# Fitting a minibinder to the strand face of a DUF1259 protein

A binding site built mostly from β-strands poses an awkward chemical problem. Here, greasy and aromatic side chains lie mixed with asparagine, glutamine and threonine, so a binder has to cover nonpolar surface without burying polar groups that have no partner. The target is a DUF1259 domain-containing protein from an unclassified member of the Gemmatimonadota, and the binder is a 68-residue miniprotein that faces it with its second and third helices and the loop between them.

All structures and binding effects described here are computed, and none is measured.

Target sequence: MTRHRGDVFRTLGLPGRPQGNVAQVSSVLVPGTVTMHGAVLTPALAYGSPINMQMVGPDRTVATGNLAVLGPKVDPVLDTLAAHGITATAAHSHPIGESPTIYYIHFWADGTRADVTHGLRAALDAGR

Starting binder: MSRREEVREALLEAFEEIKRDHDLDEDGELLAKSFLAFLMEAAEENPDVSAEDFAELFRAQVEFYLGQ

Computed backbone of the complex, before any changes:
Amino acid sequence: MTRHRGDVFRTLGLPGRPQGNVAQVSSVLVPGTVTMHGAVLTPALAYGSPINMQMVGPDRTVATGNLAVLGPKVDPVLDTLAAHGITATAAHSHPIGESPTIYYIHFWADGTRADVTHGLRAALDAGR
Amino acid sequence: MSRREEVREALLEAFEEIKRDHDLDEDGELLAKSFLAFLMEAAEENPDVSAEDFAELFRAQVEFYLGQ
């Protein structure tokens, strides 16, 4: 299973790290600075977009996480996820007083490693 | 124990472990609960993914927001 982590990182074009049996990559899709009640947030606290991947069979990968995006990116991201067969929940903001408002799109992908990583790369691009 | 209860128990156990190992503020708890609810829905539509796999995915997600 560990030899597949390197291929995931290369396909997504992101640095990644293992988390137990899960390969995790992340990206910041929101440009600029996000604040909450006057405090500057860091991506790891509020608006990073983590993707968690796990091999569950010989050529089967599941992936889940959040895509954290600004409002105008919600529809493009949902459309891209759907075009790649990736299940997503309705986007929502958390009522935590952040500025600008951040929307979180939960997703679940299941497929070959190549298909999952290709679809998620496209969704990340759409959310930038 | 039903499949739904098995997954729920595994996710709640992972959440309690995270709370013991880290300080979660109110926003961190809200984000974790939101993702837990999503994974419960994913588990119903993906019956052949183990409860342990869901718990590992949950832990990785929440620890990202804690800076782990």
């Amino acid at each position: 299973m560990t030899r597949h982590r390197g291929d995931v990182f290369r396909t997504l074009g992101l640095p990644g790290r293992p988390q137990g049996n899960v390969a995790q990559v992340s990206s910041v899709l929101v440009p600029g600075t996000v604040t909450m009640h006057g405090a500057v947030l860091t991506p790891a606290l509020a608006y990073g977009s983590p993707i968690n991947m796990q091999m569950v069979g010989p050529d089967r990968t599941v992936a889940t996480g959040n895509l954290a995006v600004l409002g105008p990116k919600v529809d493009p991201v949902l459309d891209t996820l759907a075009a790649h067969g990736i299940t997503a929940t309705a986007a929502h903001s958390h009522p935590i007083g952040e500025s600008p408002t951040i929307y979180y799109i939960h997703f679940w992908a299941d497929g070959t490693r190549a298909d999952v990583t290709h679809g998620l790369r496209a969704a990340l691009d759409a959310g930038r | 124990m039903s499949r739904r209860e098995e997954v729920r128990e595994a996710l709640l156990e992972a959440f309690e472990e995270i709370k013991r190992d880290h300080d979660l503020d109110e926003d961190g708890e809200l984000l974790a609960k939101s993702f837990l609810a999503f994974l419960m829905e994913a588990a119903e539509e993906n019956p052949d993914v183990s409860a342990e796999d869901f718990a590992e995915l949950f832990r990785a997600q929440v620890e990202f927001y804690l800076g782990q």

Each variant is made from the current lead and compared with it, beginning with the starting binder.

## 1. L57H

Binder Leu57, in helix 3, packs against target Val22, Asn52, Thr64 and Trp108. With histidine here, predicted binding is greatly reduced, and no reliable bound structure emerges. A flat, polar imidazole is probably a poor substitute for a branched hydrocarbon between the valine and the indole ring. The starting binder remains the lead.

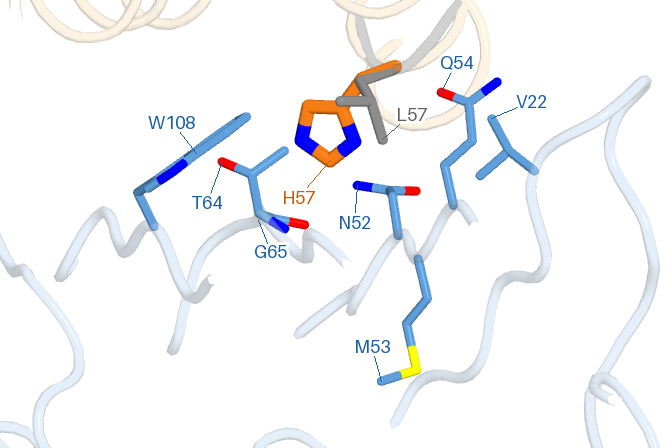
L57H near target Val22, Asn52, Thr64 and Trp108, with the old side chain gray, the new one orange and target residues blue. Dashes in these pictures mark polar contacts in a single prediction; a bond that most other predictions lack is treated as absent in the text.

## 2. N46Q

Asn46, in the binder's connecting loop, both hydrogen bonds to target Trp108 and rests against it. Lengthening it to glutamine brings a large predicted loss and leaves the binding mode uncertain. The amide is the same, so the likely issue is reach: an extra methylene may carry it past its partner.

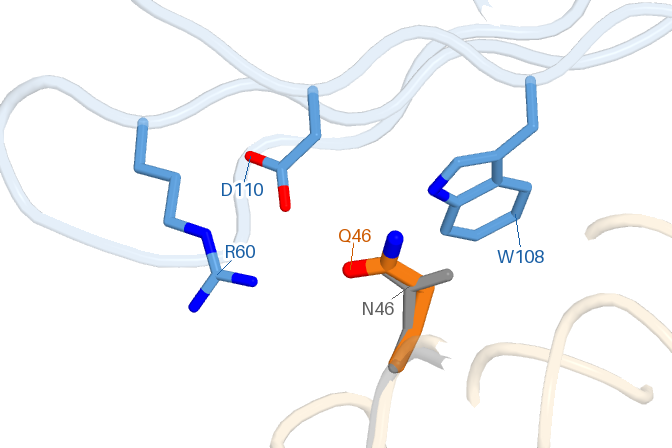
N46Q beside target Trp108, Arg60 and Asp110.

## 3. E63R

Glu63, in binder helix 3, only grazes target Gln19. Reversing its charge increases predicted affinity, and this variant becomes the current lead.

Arg63 makes no more contact than the glutamate did, although the binder's terminal Gln68 gains a backbone hydrogen bond with target Gln19. The benefit may be indirect, perhaps from easing charge repulsion in a very acidic binder.

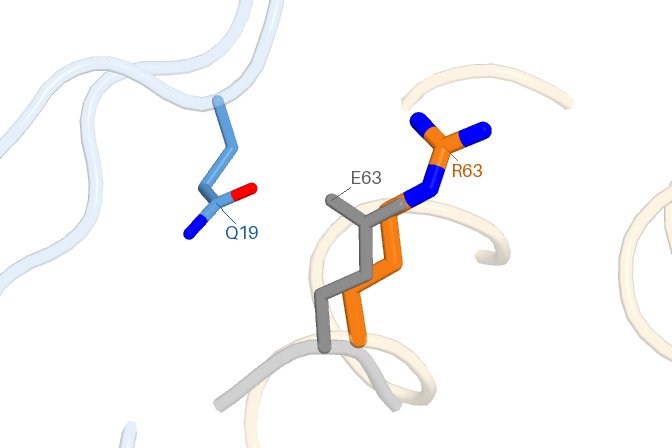
E63R next to target Gln19.

## 4. F35I

Binder Phe35, in helix 2, lies across target Thr64, Gly65 and His106. Isoleucine is predicted to be very harmful, and the complex cannot be modelled with confidence. Glycine has no side chain, so it leaves a flat patch of strand that a ring can cover. A shorter, β-branched residue probably leaves that patch open.

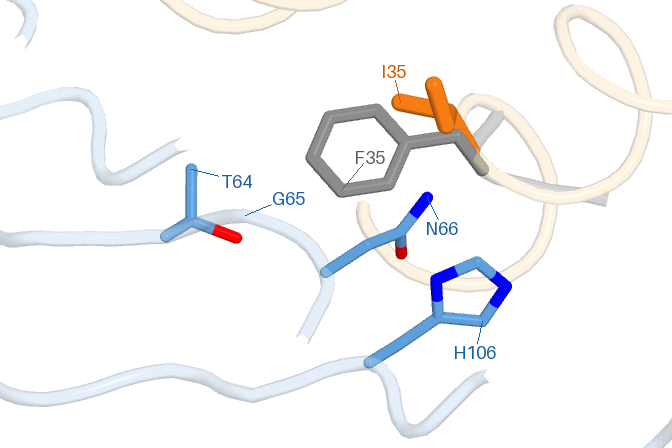
F35I over target Thr64, Gly65 and His106.

## 5. F35L

The same binder phenylalanine, on target Thr64, Gly65 and His106, now becomes leucine. Predicted affinity decreases sharply, again without a dependable placement. Leucine suits a helix and has no β-branch, so branching alone cannot explain both results. Together they suggest that this spot needs the size or flatness of the ring.

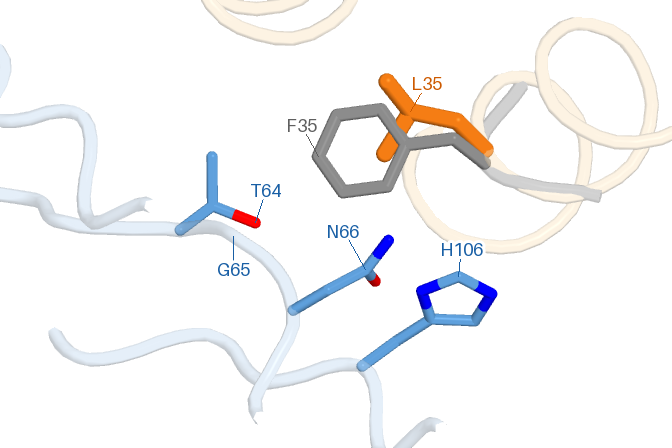
F35L with target Thr64, Gly65, Asn66 and His106.

## 6. Q61K

Gln61, in binder helix 3, hydrogen bonds to target Asn52 and packs against Gly65. Lysine produces a large predicted loss, with no convincing docked structure. An amide can both donate and accept hydrogen bonds, whereas lysine only donates, and it would probably bring an unpaired charge into a sheltered part of the interface.

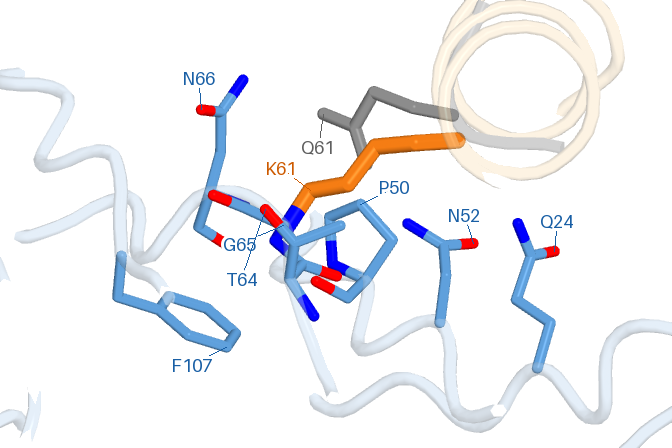
Q61K near target Asn52, Gly65 and Asn66.

## 7. E56D and Q61N

Two side chains in binder helix 3 each lose a methylene. In the current lead, Glu56 only brushes target Asn21, Val22 and Gln54, while Gln61 bonds to Asn52 and touches Gly65. Predicted binding is improved, and both changes carry forward alongside E63R.

Asp56 stays marginal. Asn61 gives up the Gly65 contact but hydrogen bonds to both Asn52 and Asn66 of the target. Binder Tyr65 also recovers two contacts seen in the starting complex, a hydrogen bond to the target's Gly48 backbone and packing on Pro50. A short amide bridging two asparagines is a plausible explanation, but neither change is tested alone.

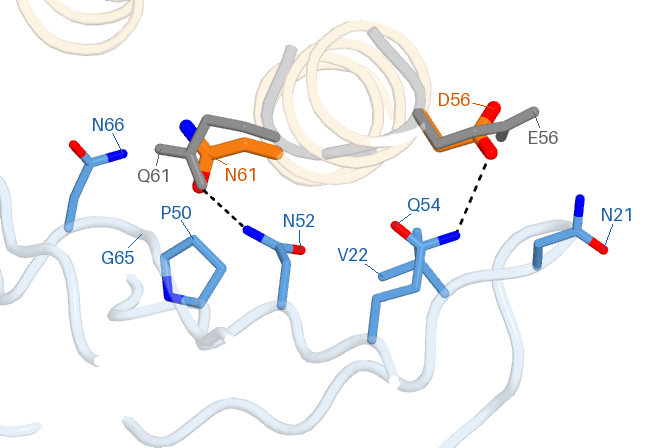
Q61N and E56D with target Asn52, Asn66, Asn21, Val22 and Gln54.

## 8. Y65L

Binder Tyr65, near the end of helix 3, packs on target Pro50 and hydrogen bonds to the backbone of Gly48. With leucine, predicted binding is strongly reduced and the binder has no well-defined position. Aromatic rings pack well on proline, and leucine lacks both the ring and the hydroxyl, so either loss could be responsible.

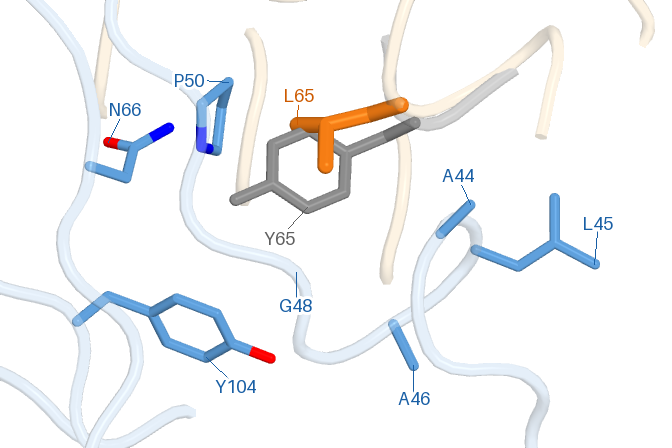
Y65L beside target Gly48 and Pro50.

## 9. F35E and A60V

Binder Phe35 covers target Thr64, Gly65 and His106. Binder Ala60, in helix 3, sits against Gln19, Val22 and Asn52 and makes a backbone hydrogen bond with Gln24. The pair of changes is predicted to be very harmful, yielding no trustworthy complex.

Glutamate puts a charge where even nonpolar substitutes fare badly, and valine may crowd the alanine's niche. Their separate effects are unknown.

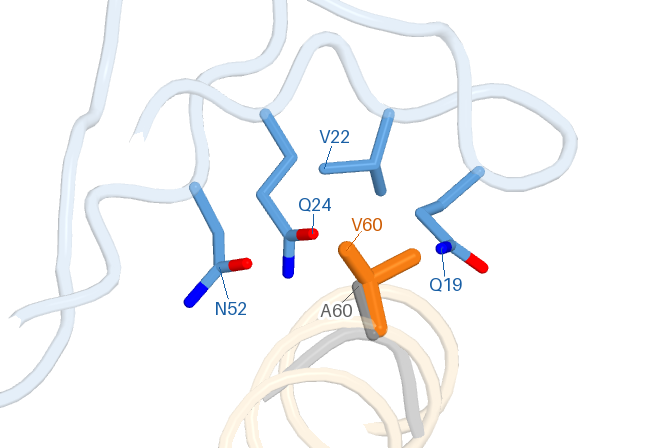
A60V among target Gln19, Val22, Gln24 and Asn52.

## 10. A60N

Binder Ala60 now changes alone, in its niche between target Gln19, Val22, Gln24 and Asn52. Asparagine causes a steep decrease in predicted affinity, and the binding mode is unresolved. The surrounding amides might look like good partners, but a methyl group already reaches them. A larger side chain probably pushes the helix away from the strands.

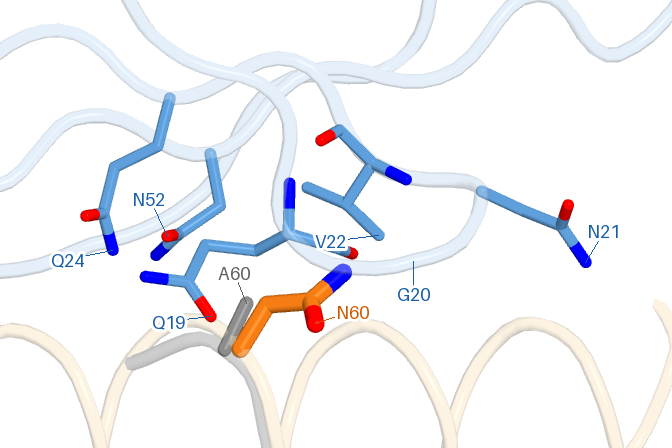
A60N facing target Gln19, Val22, Gln24 and Asn52.

## 11. L57M and F64H

Binder Leu57 now contacts target Val22, Asn52, Met53, Thr64 and Trp108. Two turns along helix 3, Phe64 lies on Gln24, Ser26, Ala44, Gly48 and Pro50. Changing both gives a large predicted loss and no reliable arrangement of the two proteins.

Methionine is more flexible than leucine, and histidine is smaller and more polar than phenylalanine. Either could loosen the packing, and this variant cannot tell them apart.

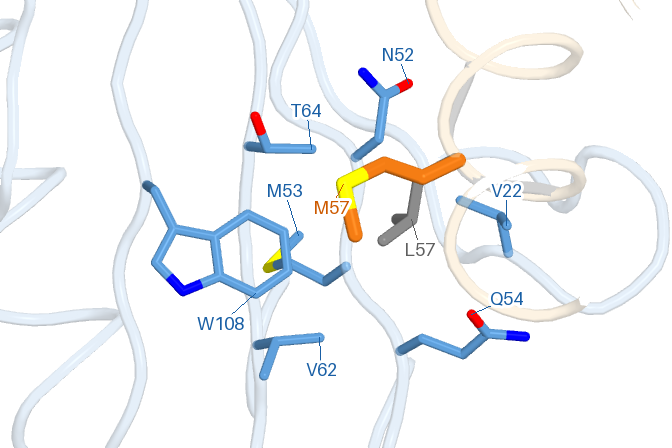
L57M near target Val22, Asn52, Met53, Thr64 and Trp108.

## 12. Y65D

Aspartate replaces the binder tyrosine that rests on target Pro50 and bonds to the Gly48 backbone. Predicted binding is greatly reduced, with the complex left uncertain. Aspartate is probably too short to do either job. Since both a nonpolar and a charged substitute lose, the long, hydroxyl-tipped ring seems to be what suits this spot.

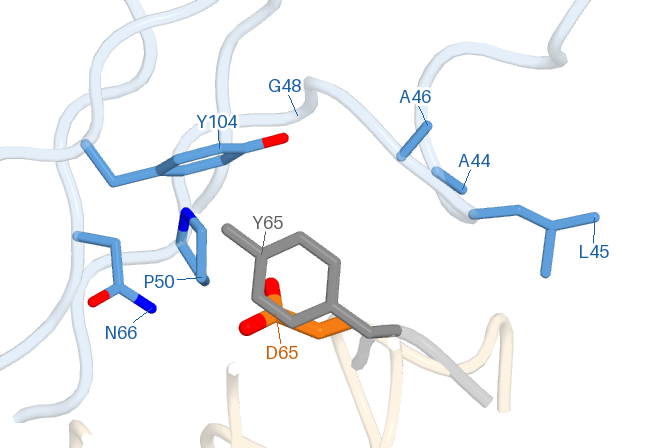
Y65D with target Gly48, Pro50 and Asn66.

## 13. F38W and F64W

Binder Phe38, in helix 2, packs against target Thr89, His106, Phe107 and Trp108, while Phe64 covers Gln24, Ser26, Ala44, Gly48 and Pro50. Enlarging both to tryptophan is predicted to be highly harmful, and no confident binding mode results. The bulkier indole may not fit at one site or at both.

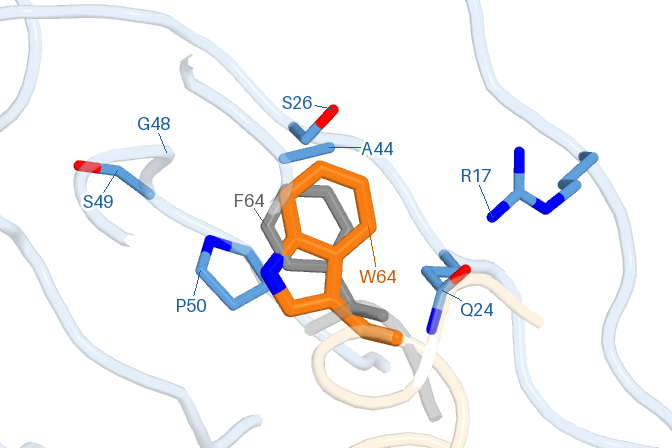
F64W near target Gln24, Ser26, Ala44, Gly48 and Pro50.

## 14. F38W

Here only binder Phe38 changes, against target Thr89, His106, Phe107 and Trp108. Predicted affinity again decreases sharply, without a dependable structure. The site probably has room for a phenyl ring and little more. This change is enough to account for the previous loss, leaving the effect of F64W unknown.

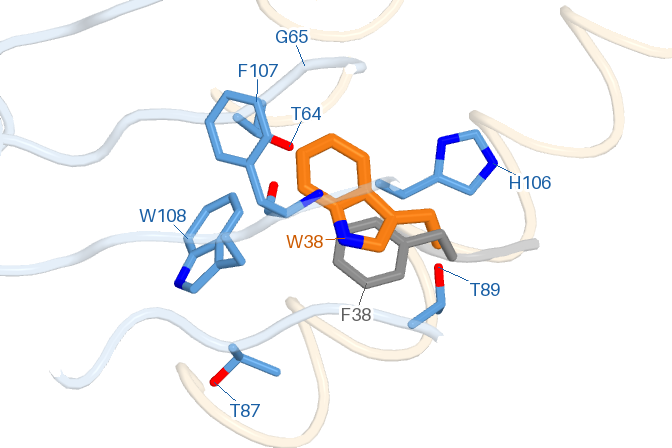
F38W against target Thr89, His106, Phe107 and Trp108.

## 15. L31K and D48N

Binder Leu31, in helix 2, packs on target His94 and Tyr104, and Asp48, in the binder's loop, forms a salt bridge with target Arg60. The combination is a large predicted loss, with no clear placement on the target. Lysine puts a charge into a nonpolar contact, while asparagine removes the charge that pairs with arginine. Either could be the cause.

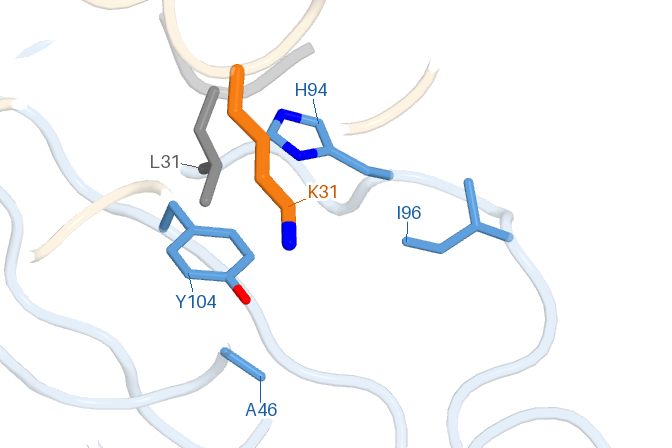
L31K beside target His94 and Tyr104.

## 16. L30V and Y65E

Leu30, in binder helix 2, touches target His94, and Tyr65 holds its contacts with Pro50 and the Gly48 backbone. With both changed, predicted binding is much reduced and the modelled complex is unreliable. Losing the tyrosine ring may be sufficient, judging by the leucine and aspartate variants, so little can be concluded about Val30.

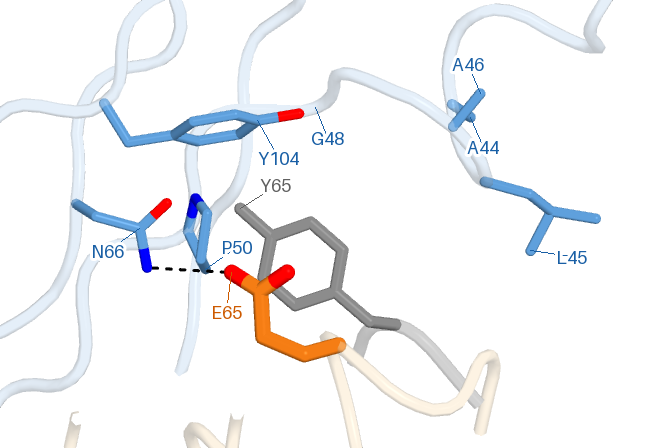
Y65E near target Gly48 and Pro50.

## 17. F64K and Q68W

Binder Phe64 spans target Gln24, Ser26, Ala44, Gly48 and Pro50, whereas the terminal Gln68 has no persistent target contact in the current lead. This pair is predicted to be very harmful, and no convincing complex forms in the calculation. Trading a broadly packed ring for a flexible, charged chain is the likelier cause, though Phe64 is never changed alone.

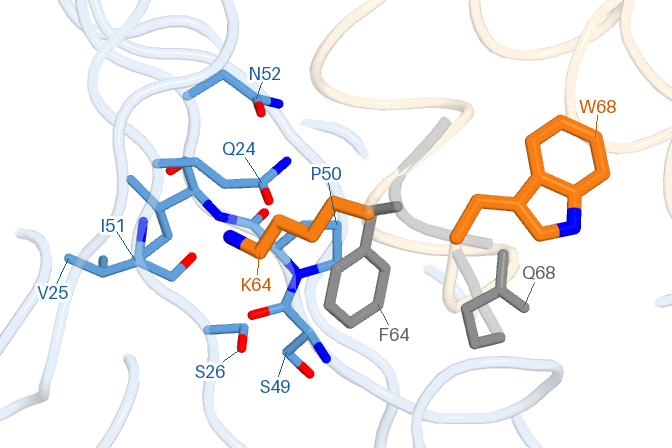
F64K and Q68W, with target Gln24, Ser26 and Pro50.

## 18. D53T

Asp53, early in binder helix 3, hydrogen bonds to target Gln54 and packs against it. Threonine gives a large predicted gain and becomes the current lead.

Thr53 keeps the hydrogen bond but loses the packing, so its contacts do not explain the size of the gain. One possibility is that a neutral hydroxyl costs less to strip of water than a carboxylate, particularly near the target's nonpolar Val56 and Val62.

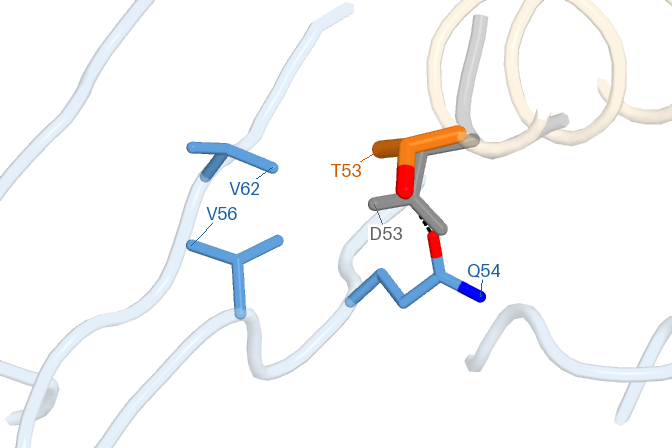
D53T with target Gln54, Val56 and Val62.

## The resulting design

The best design carries D53T, E56D, Q61N and E63R, all in helix 3. Its predicted binding is greatly improved over the starting binder, and its interface is modelled with confidence.

Final binder: MSRREEVREALLEAFEEIKRDHDLDEDGELLAKSFLAFLMEAAEENPDVSAETFADLFRANVRFYLGQ

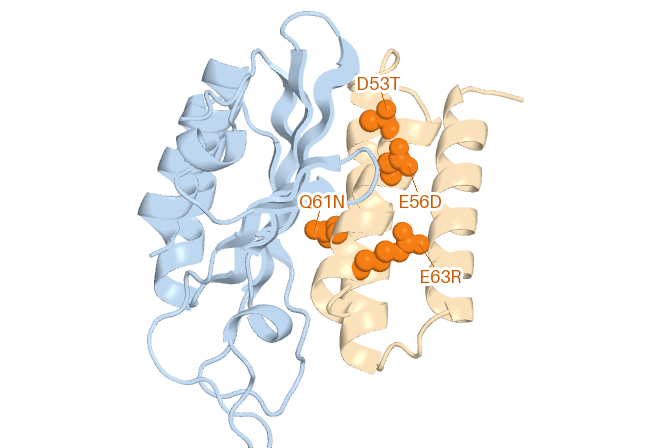
The final complex, with the target pale blue, the binder pale orange and the changed side chains as orange spheres.

## What this target wants from a binder

The predictions favor a closely fitted nonpolar core. Binder Phe35 covers the flat patch at target Thr64 and Gly65, and Phe38 sits against His106 and Trp108. That tryptophan is the hub, also contacted by binder Leu39, Ala42, Val49, Phe54 and Leu57, with Asn46 supplying a hydrogen bond at the favored length. Along helix 3, the predictions favor a small Ala60 and a tyrosine at 65 that reaches target Pro50 and Gly48. Binder Phe64, Leu31 and the Asp48 salt bridge to target Arg60 look worth keeping, though they are only tested in pairs of changes.

At the polar contacts, neutral hydrogen bonders are preferred: an amide at binder position 61 for target Asn52, and threonine at 53 for Gln54. At the rim, arginine is favored over glutamate at 63.

The predictions argue against aliphatic substitutes for Phe35 or Tyr65, extra bulk at 38, 46 or 60, histidine at 57, and charge at 61 or 65. The modelled gains come from tuning polar residues while the nonpolar core stays intact.